# Tuning a nanobody against a DUF5811 family protein

The target is a DUF5811 family protein from Halobacteriales.

Target sequence: MHGNTPYTGPSEDADLSSEQLRTLQNDVASVTEQTRALLPDEFVVGSELTSRTDGTHGTVSVQPPVGRVISTGVPTDASDEEHSDLAHELAAGAALQVKRAISDVDPTAG

Starting nanobody, numbered sequentially along the chain: DVQLQASGGGSVQAGGSLRLSCVASQNISSFIGMGWYRQVPGSQRERVALIFRYGITYAGSVEGRFTISRDNAKNSIYLQMNNLKPEDSAVYYCRALGDRYYWGQGTQVTVSS

The two are predicted to dock like this:
Amino acid sequence: MHGNTPYTGPSEDADLSSEQLRTLQNDVASVTEQTRALLPDEFVVGSELTSRTDGTHGTVSVQPPVGRVISTGVPTDASDEEHSDLAHELAAGAALQVKRAISDVDPTAG
Amino acid sequence: DVQLQASGGGSVQAGGSLRLSCVASQNISSFIGMGWYRQVPGSQRERVALIFRYGITYAGSVEGRFTISRDNAKNSIYLQMNNLKPEDSAVYYCRALGDRYYWGQGTQVTVSS
């Protein structure tokens, strides 16, 4: 727990405790590492912690070599199984964006 | 803010069926995924089913009995629960995964033997 300007007191909703923040960082790192392990090196996997009015949130993102960034939030109470589910979905989505971009190079005119 | 309203819970005998619904306050096509979790008092919430843009996953204990589906026009997902067992009794929660996570209110499912 530490305060900063303008916020200096403990609050149920304003900041995570040091332990809660470390747990969130570990959860986010777990999803990031698992996602990275499922994808070729051309995919860039990153993460971010963001303070919002409703608390601190963790996000994991994948930038495919072609296509838009795909992201998901990581809940603070997620289990190891849920980390795996999120990683697989991110990897599948990123890979499918590349596959569809290649396949859609030659679509029938509609 | 996103609001998720779950409904369709109730009491049934073992072997029966129920259909849960979850309606979102905004376009669900913007989420990476949505799904259902359940919780028995004194335990952690456990995944039941998740539907993503690119795939569907089920907990092993419900595979073959439960079917998750999505209707983007109605901003809804559904859980068709067939051949219900007493161990399926729990509070079921709807969840959405987007730029951050969202939870709905729970709906109680009670399966009597």

All structures and binding outcomes here are computed predictions, not experimental measurements.

## Round 1: p.Asp99Asn

Binder Asp99, in CDR3, becomes asparagine. It has no contacts to assign, since the starting design cannot be placed reliably on the target. The mutation is predicted to stabilize the complex greatly, and this variant becomes the reference, the design to beat.

Asn99 hydrogen-bonds to target Asp54 and rests against target His57. A neutral amide probably suits this spot because it can donate a hydrogen bond to a carboxylate that aspartate would repel.

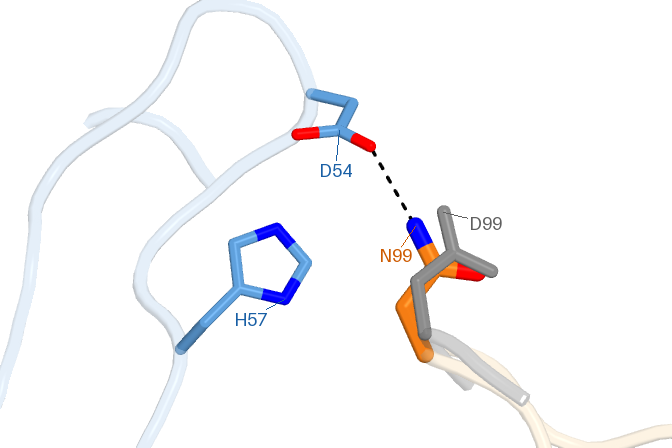
The p.Asp99Asn site with the old binder overlaid on the new pose, showing the old side chain in gray, the new in orange, and target Asp54 and His57 in blue. Dashes in these pictures mark polar contacts in a single prediction; the discussion ignores those that don't recur across predictions.

## Round 2: p.Thr57Lys

Binder Thr57, in CDR2, lies against Asp85 on a target helix. Lysine here is expected to hurt badly, so threonine stays.

The variant has no dependable binding pose. A nearby acid might seem to invite a positive charge, but the long side chain may fit poorly.

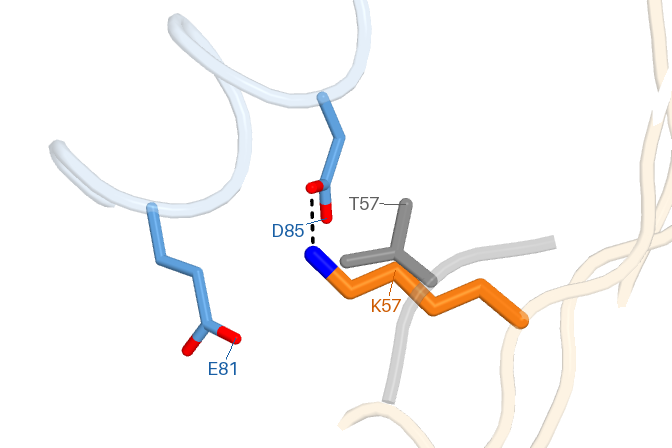
The p.Thr57Lys mutation beside target Glu81 and Asp85.

## Round 3: p.Gly55Ala

Binder Gly55, in CDR2, hydrogen-bonds through its backbone to target Glu89. With alanine, computed binding goes up, and the mutation joins the reference.

The hydrogen bond survives, and Ala55 now also nestles against Glu89. The methyl group likely adds contact surface and may steady the loop.

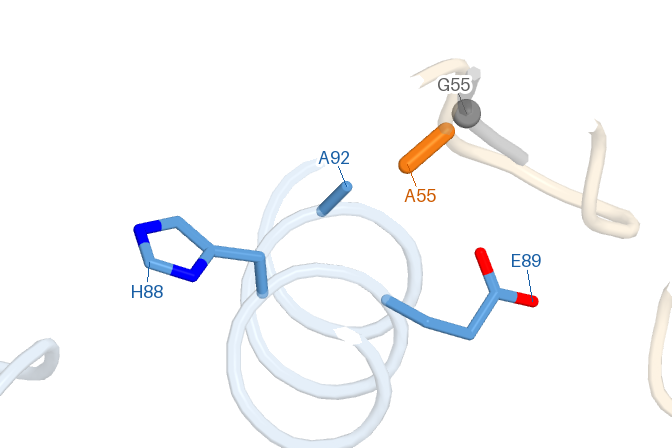
The p.Gly55Ala mutation with target His88, Glu89 and Ala92.

## Round 4: p.Ile32His

Binder Ile32, in CDR1, sits against target Gly73 and Pro75. Histidine is predicted to be harmful and is dropped.

His32 touches target Thr72 instead, and binder Tyr101 loses contact with target Asp77. The flat, polar ring may match this surface less well than isoleucine does.

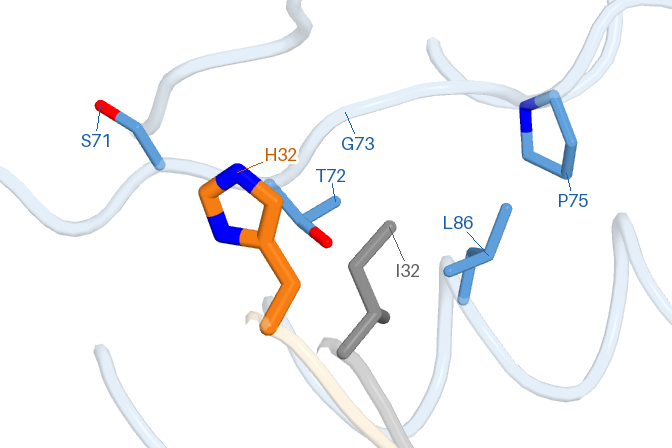
The p.Ile32His mutation near target Thr72, Gly73 and Pro75.

## Round 5: p.Gly33Glu/p.Thr57Lys/p.Gly98Lys/p.Tyr101Phe

In the binder, Gly33 of CDR1 has no consistent partner, and Thr57 meets target Asp85. In CDR3, Gly98 grazes target Pro75, while Tyr101 leans on target Asp77 and Ala78. With all four replaced, computed binding goes down sharply, and none is kept.

Glu33 and Lys98 make no lasting contact, Lys57 forms a salt bridge with target Asp85, and Phe101 meets target Pro75 and Glu82. Binder Ile32 and Arg47 lose their respective contacts with target Pro75 and Asp85, and binder Tyr37 loses its hydrogen bond to target Glu82. Round 2 makes Lys57 a suspect despite its salt bridge, but the blame cannot be divided here.

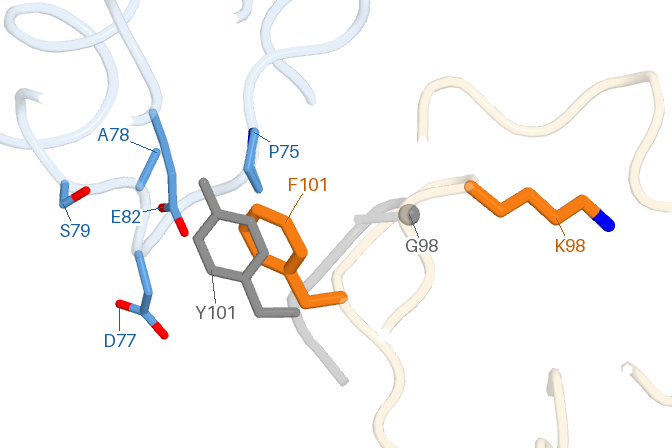
The p.Gly98Lys/p.Tyr101Phe mutations with target Pro75, Asp77, Ala78 and Glu82.

## Round 6: p.Arg53Gln

Binder Arg53, in CDR2, makes a backbone hydrogen bond to target Glu89. Glutamine is predicted to be harmless but no real gain, so the reference keeps arginine.

Gln53 makes the same bond, and the hydrogen bond from binder Asn99 to target Asp54, seen in round 1, reappears. Because position 53 binds through its backbone, its charge is probably dispensable.

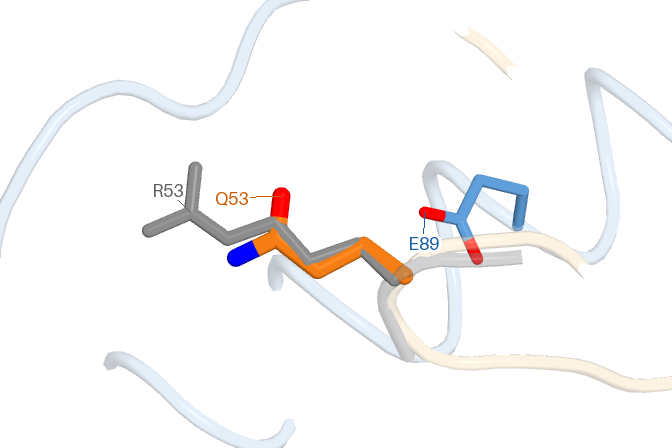
The p.Arg53Gln mutation next to target Glu89.

## Round 7: p.Gly98Lys

Binder Gly98, which only brushes target Pro75, now becomes lysine on its own. This is predicted to destabilize the complex, and the reference stands.

Lys98 finds no steady partner, while binder Ile32, Thr57 and Tyr101 lose touch with target Pro75, Asp85 and Asp77, respectively. Replacing glycine may reshape CDR3 and shift how the binder sits.

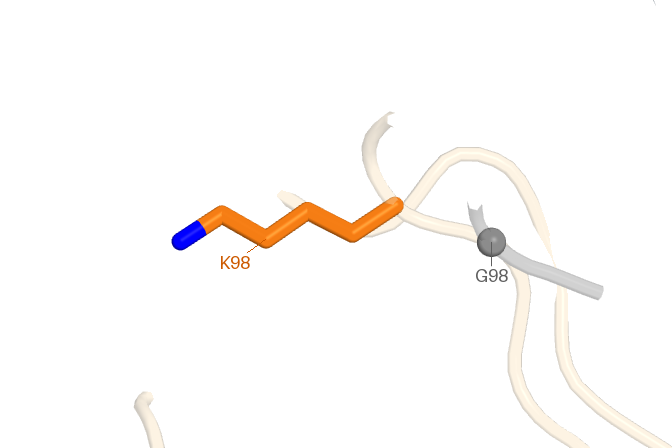
The p.Gly98Lys mutation, with no target residue near enough to draw.

## Round 8: p.Ile32Thr/p.Thr57Ile/p.Leu97Ile/p.Gly98Lys

Binder Ile32 contacts target Gly73 and Pro75, and binder Thr57 contacts target Asp85. In CDR3, Leu97 has no regular partner and Gly98 skims target Pro75. Together the mutations are expected to help, and all four enter the reference.

Thr32 lightly touches target Thr72 and Leu86, Ile57 stays against target Asp85, and Ile97 and Lys98 both graze target Pro75. Binder Tyr37 loses its hydrogen bond to target Glu82. These contacts do not explain the gain. Lys98 was unfavorable alone, so its companions may either outweigh its cost or change its surroundings.

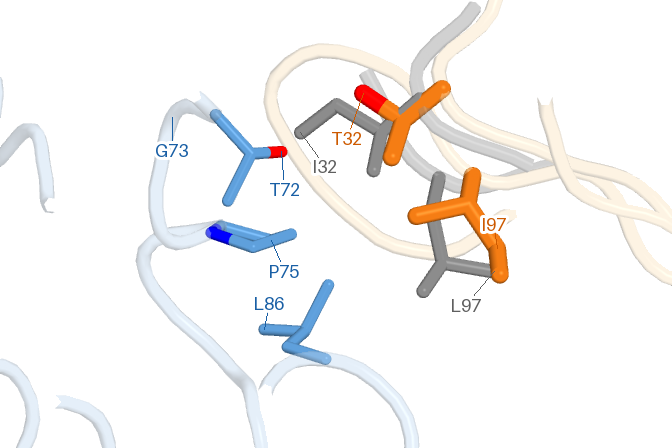
The p.Ile32Thr/p.Leu97Ile mutations with target Thr72, Gly73, Pro75 and Leu86.

## Round 9: p.Arg53Gly

Binder Arg53, still bonded through its backbone to target Glu89, loses its side chain. The mutation is predicted to be very harmful and is discarded.

No reliable pose remains. Since glutamine was tolerated, the likely problem is glycine's flexibility, which could loosen the backbone that CDR2 presents to the target.

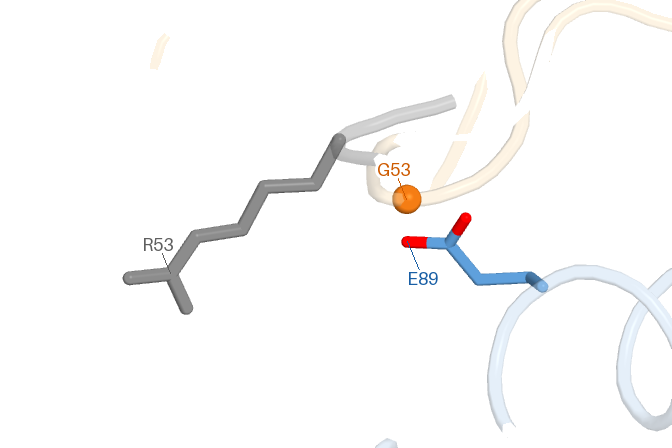
The p.Arg53Gly variant overlaid on the earlier pose, beside target Glu89.

## Round 10: p.Ala55Phe

Binder Ala55 also holds target Glu89 by a backbone hydrogen bond. With phenylalanine, computed binding goes down, so alanine remains.

Phe55 lies against target His88 and Glu89, but the backbone bond is gone. Binder Arg47 and Leu50 stop pressing against target Asp85, although Arg47 gains a salt bridge to target Glu82 and binder Thr32 bonds to the backbone of target Gly73. Binder Asp1 also comes near the like-charged target Asp13. The rigid ring may be forcing CDR2 out of position.

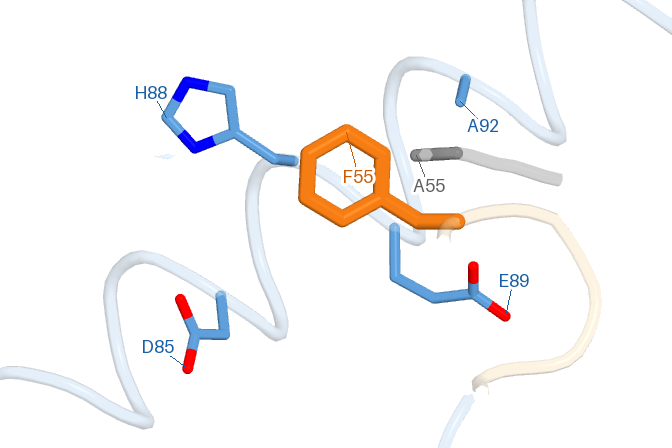
The p.Ala55Phe mutation with target Asp85, His88, Glu89 and Ala92.

## Round 11: p.Asn99Val

In the current reference, binder Asn99 shares a backbone-to-backbone hydrogen bond with target Thr76. Valine is expected to hurt and is not adopted.

Val99 loses that bond and makes only glancing contact with target Pro75 and Thr76. Branching close to the backbone may disfavor the required loop shape, and valine lacks asparagine's polar amide.

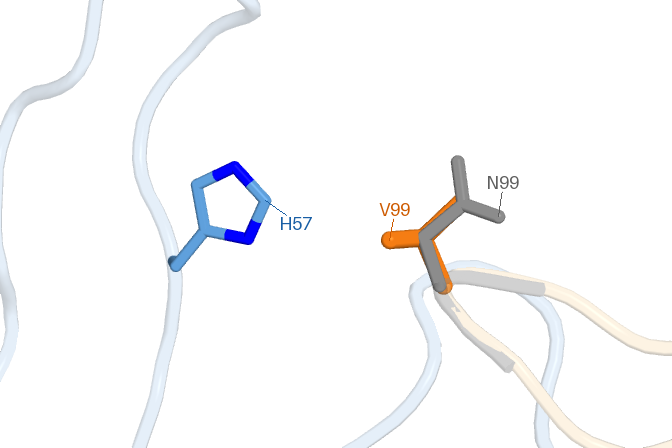
The p.Asn99Val mutation near target His57.

## Round 12: p.Tyr101Lys

Binder Tyr101 touches target Pro75, Asp77, Ala78 and Glu82, with a backbone hydrogen bond to Asp77. Lysine leaves computed binding about level, and tyrosine stays.

Lys101 lies along target Pro75, Asp77 and Glu82, bonding to the backbone of Asp77 and forming a salt bridge with Glu82. Binder Thr32, Phe52 and Ile97 gain contacts, while binder Arg47 loses one with target Asp85. Lysine's long stem and charged tip plausibly make up for the ring.

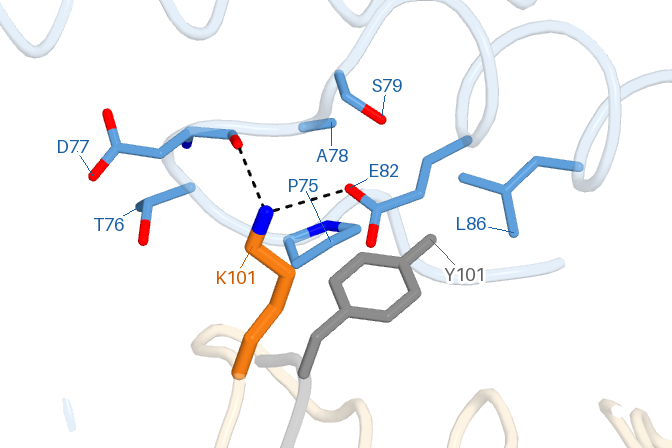
The p.Tyr101Lys mutation among target Pro75, Asp77, Ala78 and Glu82.

## Round 13: p.Ala55Pro/p.Arg95Trp/p.Ile97Arg/p.Tyr101Lys

Binder Ala55 bonds to target Glu89. In CDR3, Arg95 forms a salt bridge with target Glu82, Ile97 brushes target Pro75, and Tyr101 spans target Pro75, Asp77, Ala78 and Glu82. The combination is predicted to destabilize the complex severely and is rejected.

The binder can no longer be placed with confidence. Proline lacks the backbone NH needed to donate a hydrogen bond, and tryptophan cannot form a salt bridge. Both are plausible causes, though neither is tested alone, nor is Arg97.

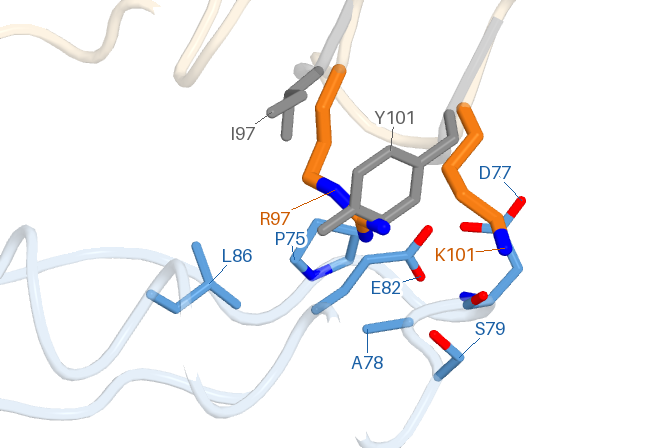
The p.Ile97Arg/p.Tyr101Lys mutations overlaid on the earlier pose, with target Pro75, Asp77 and Glu82.

## Round 14: p.Ile57Asp

Binder Ile57 rests on target Asp85. Aspartate is predicted to be strongly harmful, so isoleucine is retained.

Asp57 has no lasting target contact, and binder Arg47 also stops leaning on target Asp85. Repulsion between the carboxylates is the likely cause. Lysine fared badly here too, suggesting a preference for an uncharged side chain.

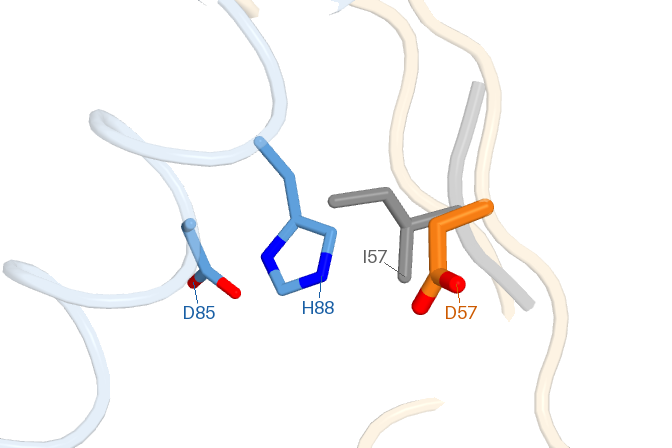
The p.Ile57Asp mutation beside target Asp85 and His88.

## Round 15: p.Ala55Ser

Binder Ala55, with its backbone bond to target Glu89, acquires a hydroxyl group. Computed binding goes down, leaving the reference unchanged.

Ser55 keeps the backbone bond and adds a side-chain hydrogen bond to Glu89, while binder Tyr37 regains its bond to target Glu82. The contacts alone do not account for the loss. Perhaps the new bonds fail to repay the cost of stripping water from polar groups.

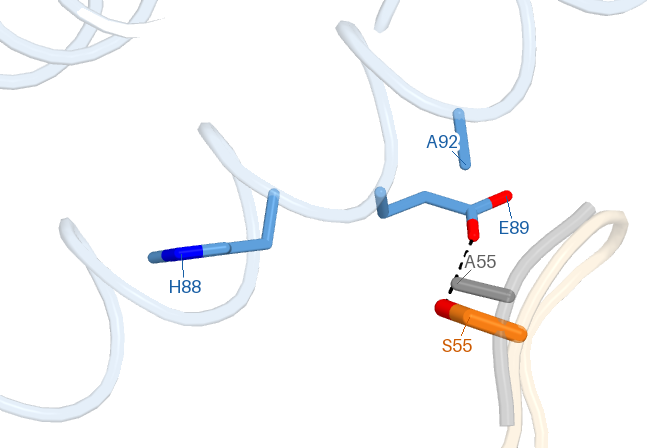
The p.Ala55Ser mutation with target His88, Glu89 and Ala92.

## Round 16: p.Ala55Leu

Binder Ala55, bonded to target Glu89 as before, becomes leucine. The mutation is predicted to be helpful and is carried into the reference.

Leu55 preserves the backbone bond while settling against target His88, Glu89 and Ala92. Binder Thr32 bonds to the backbone of target Gly73, binder Ile97 closes on target Pro75, and binder Lys98 forms a salt bridge with target Asp54. In exchange, binder Arg47 and Leu50 lose snug contact with target Asp85, as does binder Tyr54 with target Ala92. Leucine seems to cover more of the helix than glycine or alanine, without serine's polarity or phenylalanine's rigid bulk.

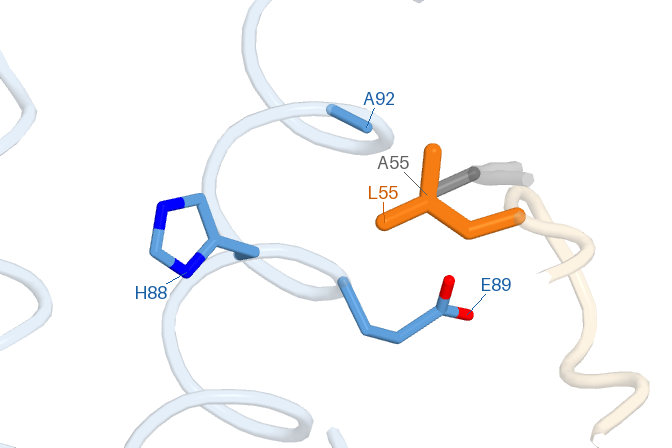
The p.Ala55Leu mutation with target His88, Glu89 and Ala92.

## Round 17: p.Phe52Asn/p.Arg53Tyr/p.Tyr54Lys/p.Tyr101Met

In CDR2, Phe52 lies against target Asp85, Leu86 and Glu89, and Tyr54 against target Ile70, Glu89, Gly93 and Leu96. Binder Arg53 and Tyr54 both make backbone hydrogen bonds to target Glu89. Binder Tyr101 touches target Pro75, Ala78 and Glu82, hydrogen-bonding to that glutamate. Replacing all four is expected to hurt greatly, and the reference holds.

No trustworthy pose emerges. Removing the aromatic rings at 52 and 54 probably costs much nonpolar contact, though the individual effects cannot be separated.

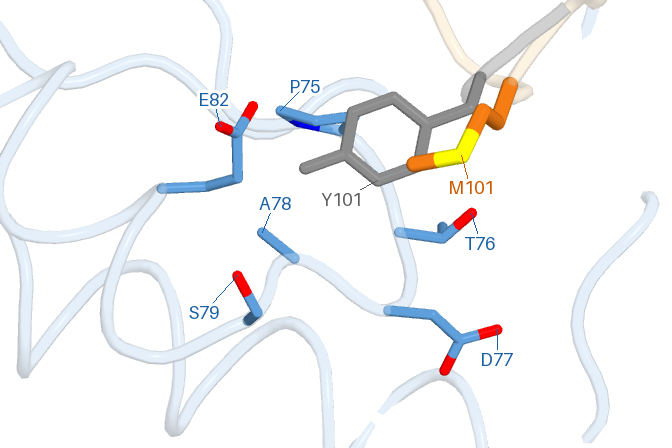
The p.Tyr101Met mutation overlaid on the earlier pose, with target Pro75, Ala78 and Glu82.

## The resulting design

The best design is the round 16 reference, p.Ile32Thr/p.Gly55Leu/p.Thr57Ile/p.Leu97Ile/p.Gly98Lys/p.Asp99Asn relative to the start. Its predicted binding is far better than the starting nanobody's, and its interface is modelled with confidence.

Final sequence: DVQLQASGGGSVQAGGSLRLSCVASQNISSFTGMGWYRQVPGSQRERVALIFRYLIIYAGSVEGRFTISRDNAKNSIYLQMNNLKPEDSAVYYCRAIKNRYYWGQGTQVTVSS

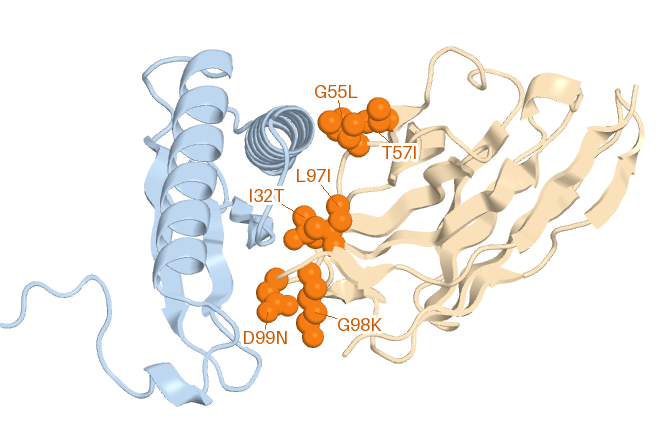
The whole final complex, with the target in pale blue, the binder in pale orange and side chains that differ from the start as orange spheres.

## What this target wants from a binder

The predictions favor a CDR2 that grips target Glu89 through the backbone of binder residues 53 to 55, with aromatic Phe52 and Tyr54 covering the surrounding helix. Binder position 53 accepts arginine or glutamine, but not glycine. Position 55 does best with leucine, then alanine, which beats glycine, serine and phenylalanine. Position 57 suits an uncharged, branched residue such as isoleucine or threonine.

The target's acidic Glu81, Glu82 and Asp85 are met by the binder's framework Arg47, with binder Arg95 also pairing with Glu82. In CDR3, position 101 takes tyrosine or lysine, and position 99 favors asparagine, the clearest predicted gain, over aspartate or valine. Binder Thr32, Ile97 and Lys98 all contact the target in the final model, but are supported only as part of a group.

The predictions argue against acids facing target Asp54 or Asp85, lysine at binder position 57, histidine at 32, and changes that disturb the CDR2 backbone bonds. An added salt bridge or hydrogen bond does not by itself ensure better computed binding.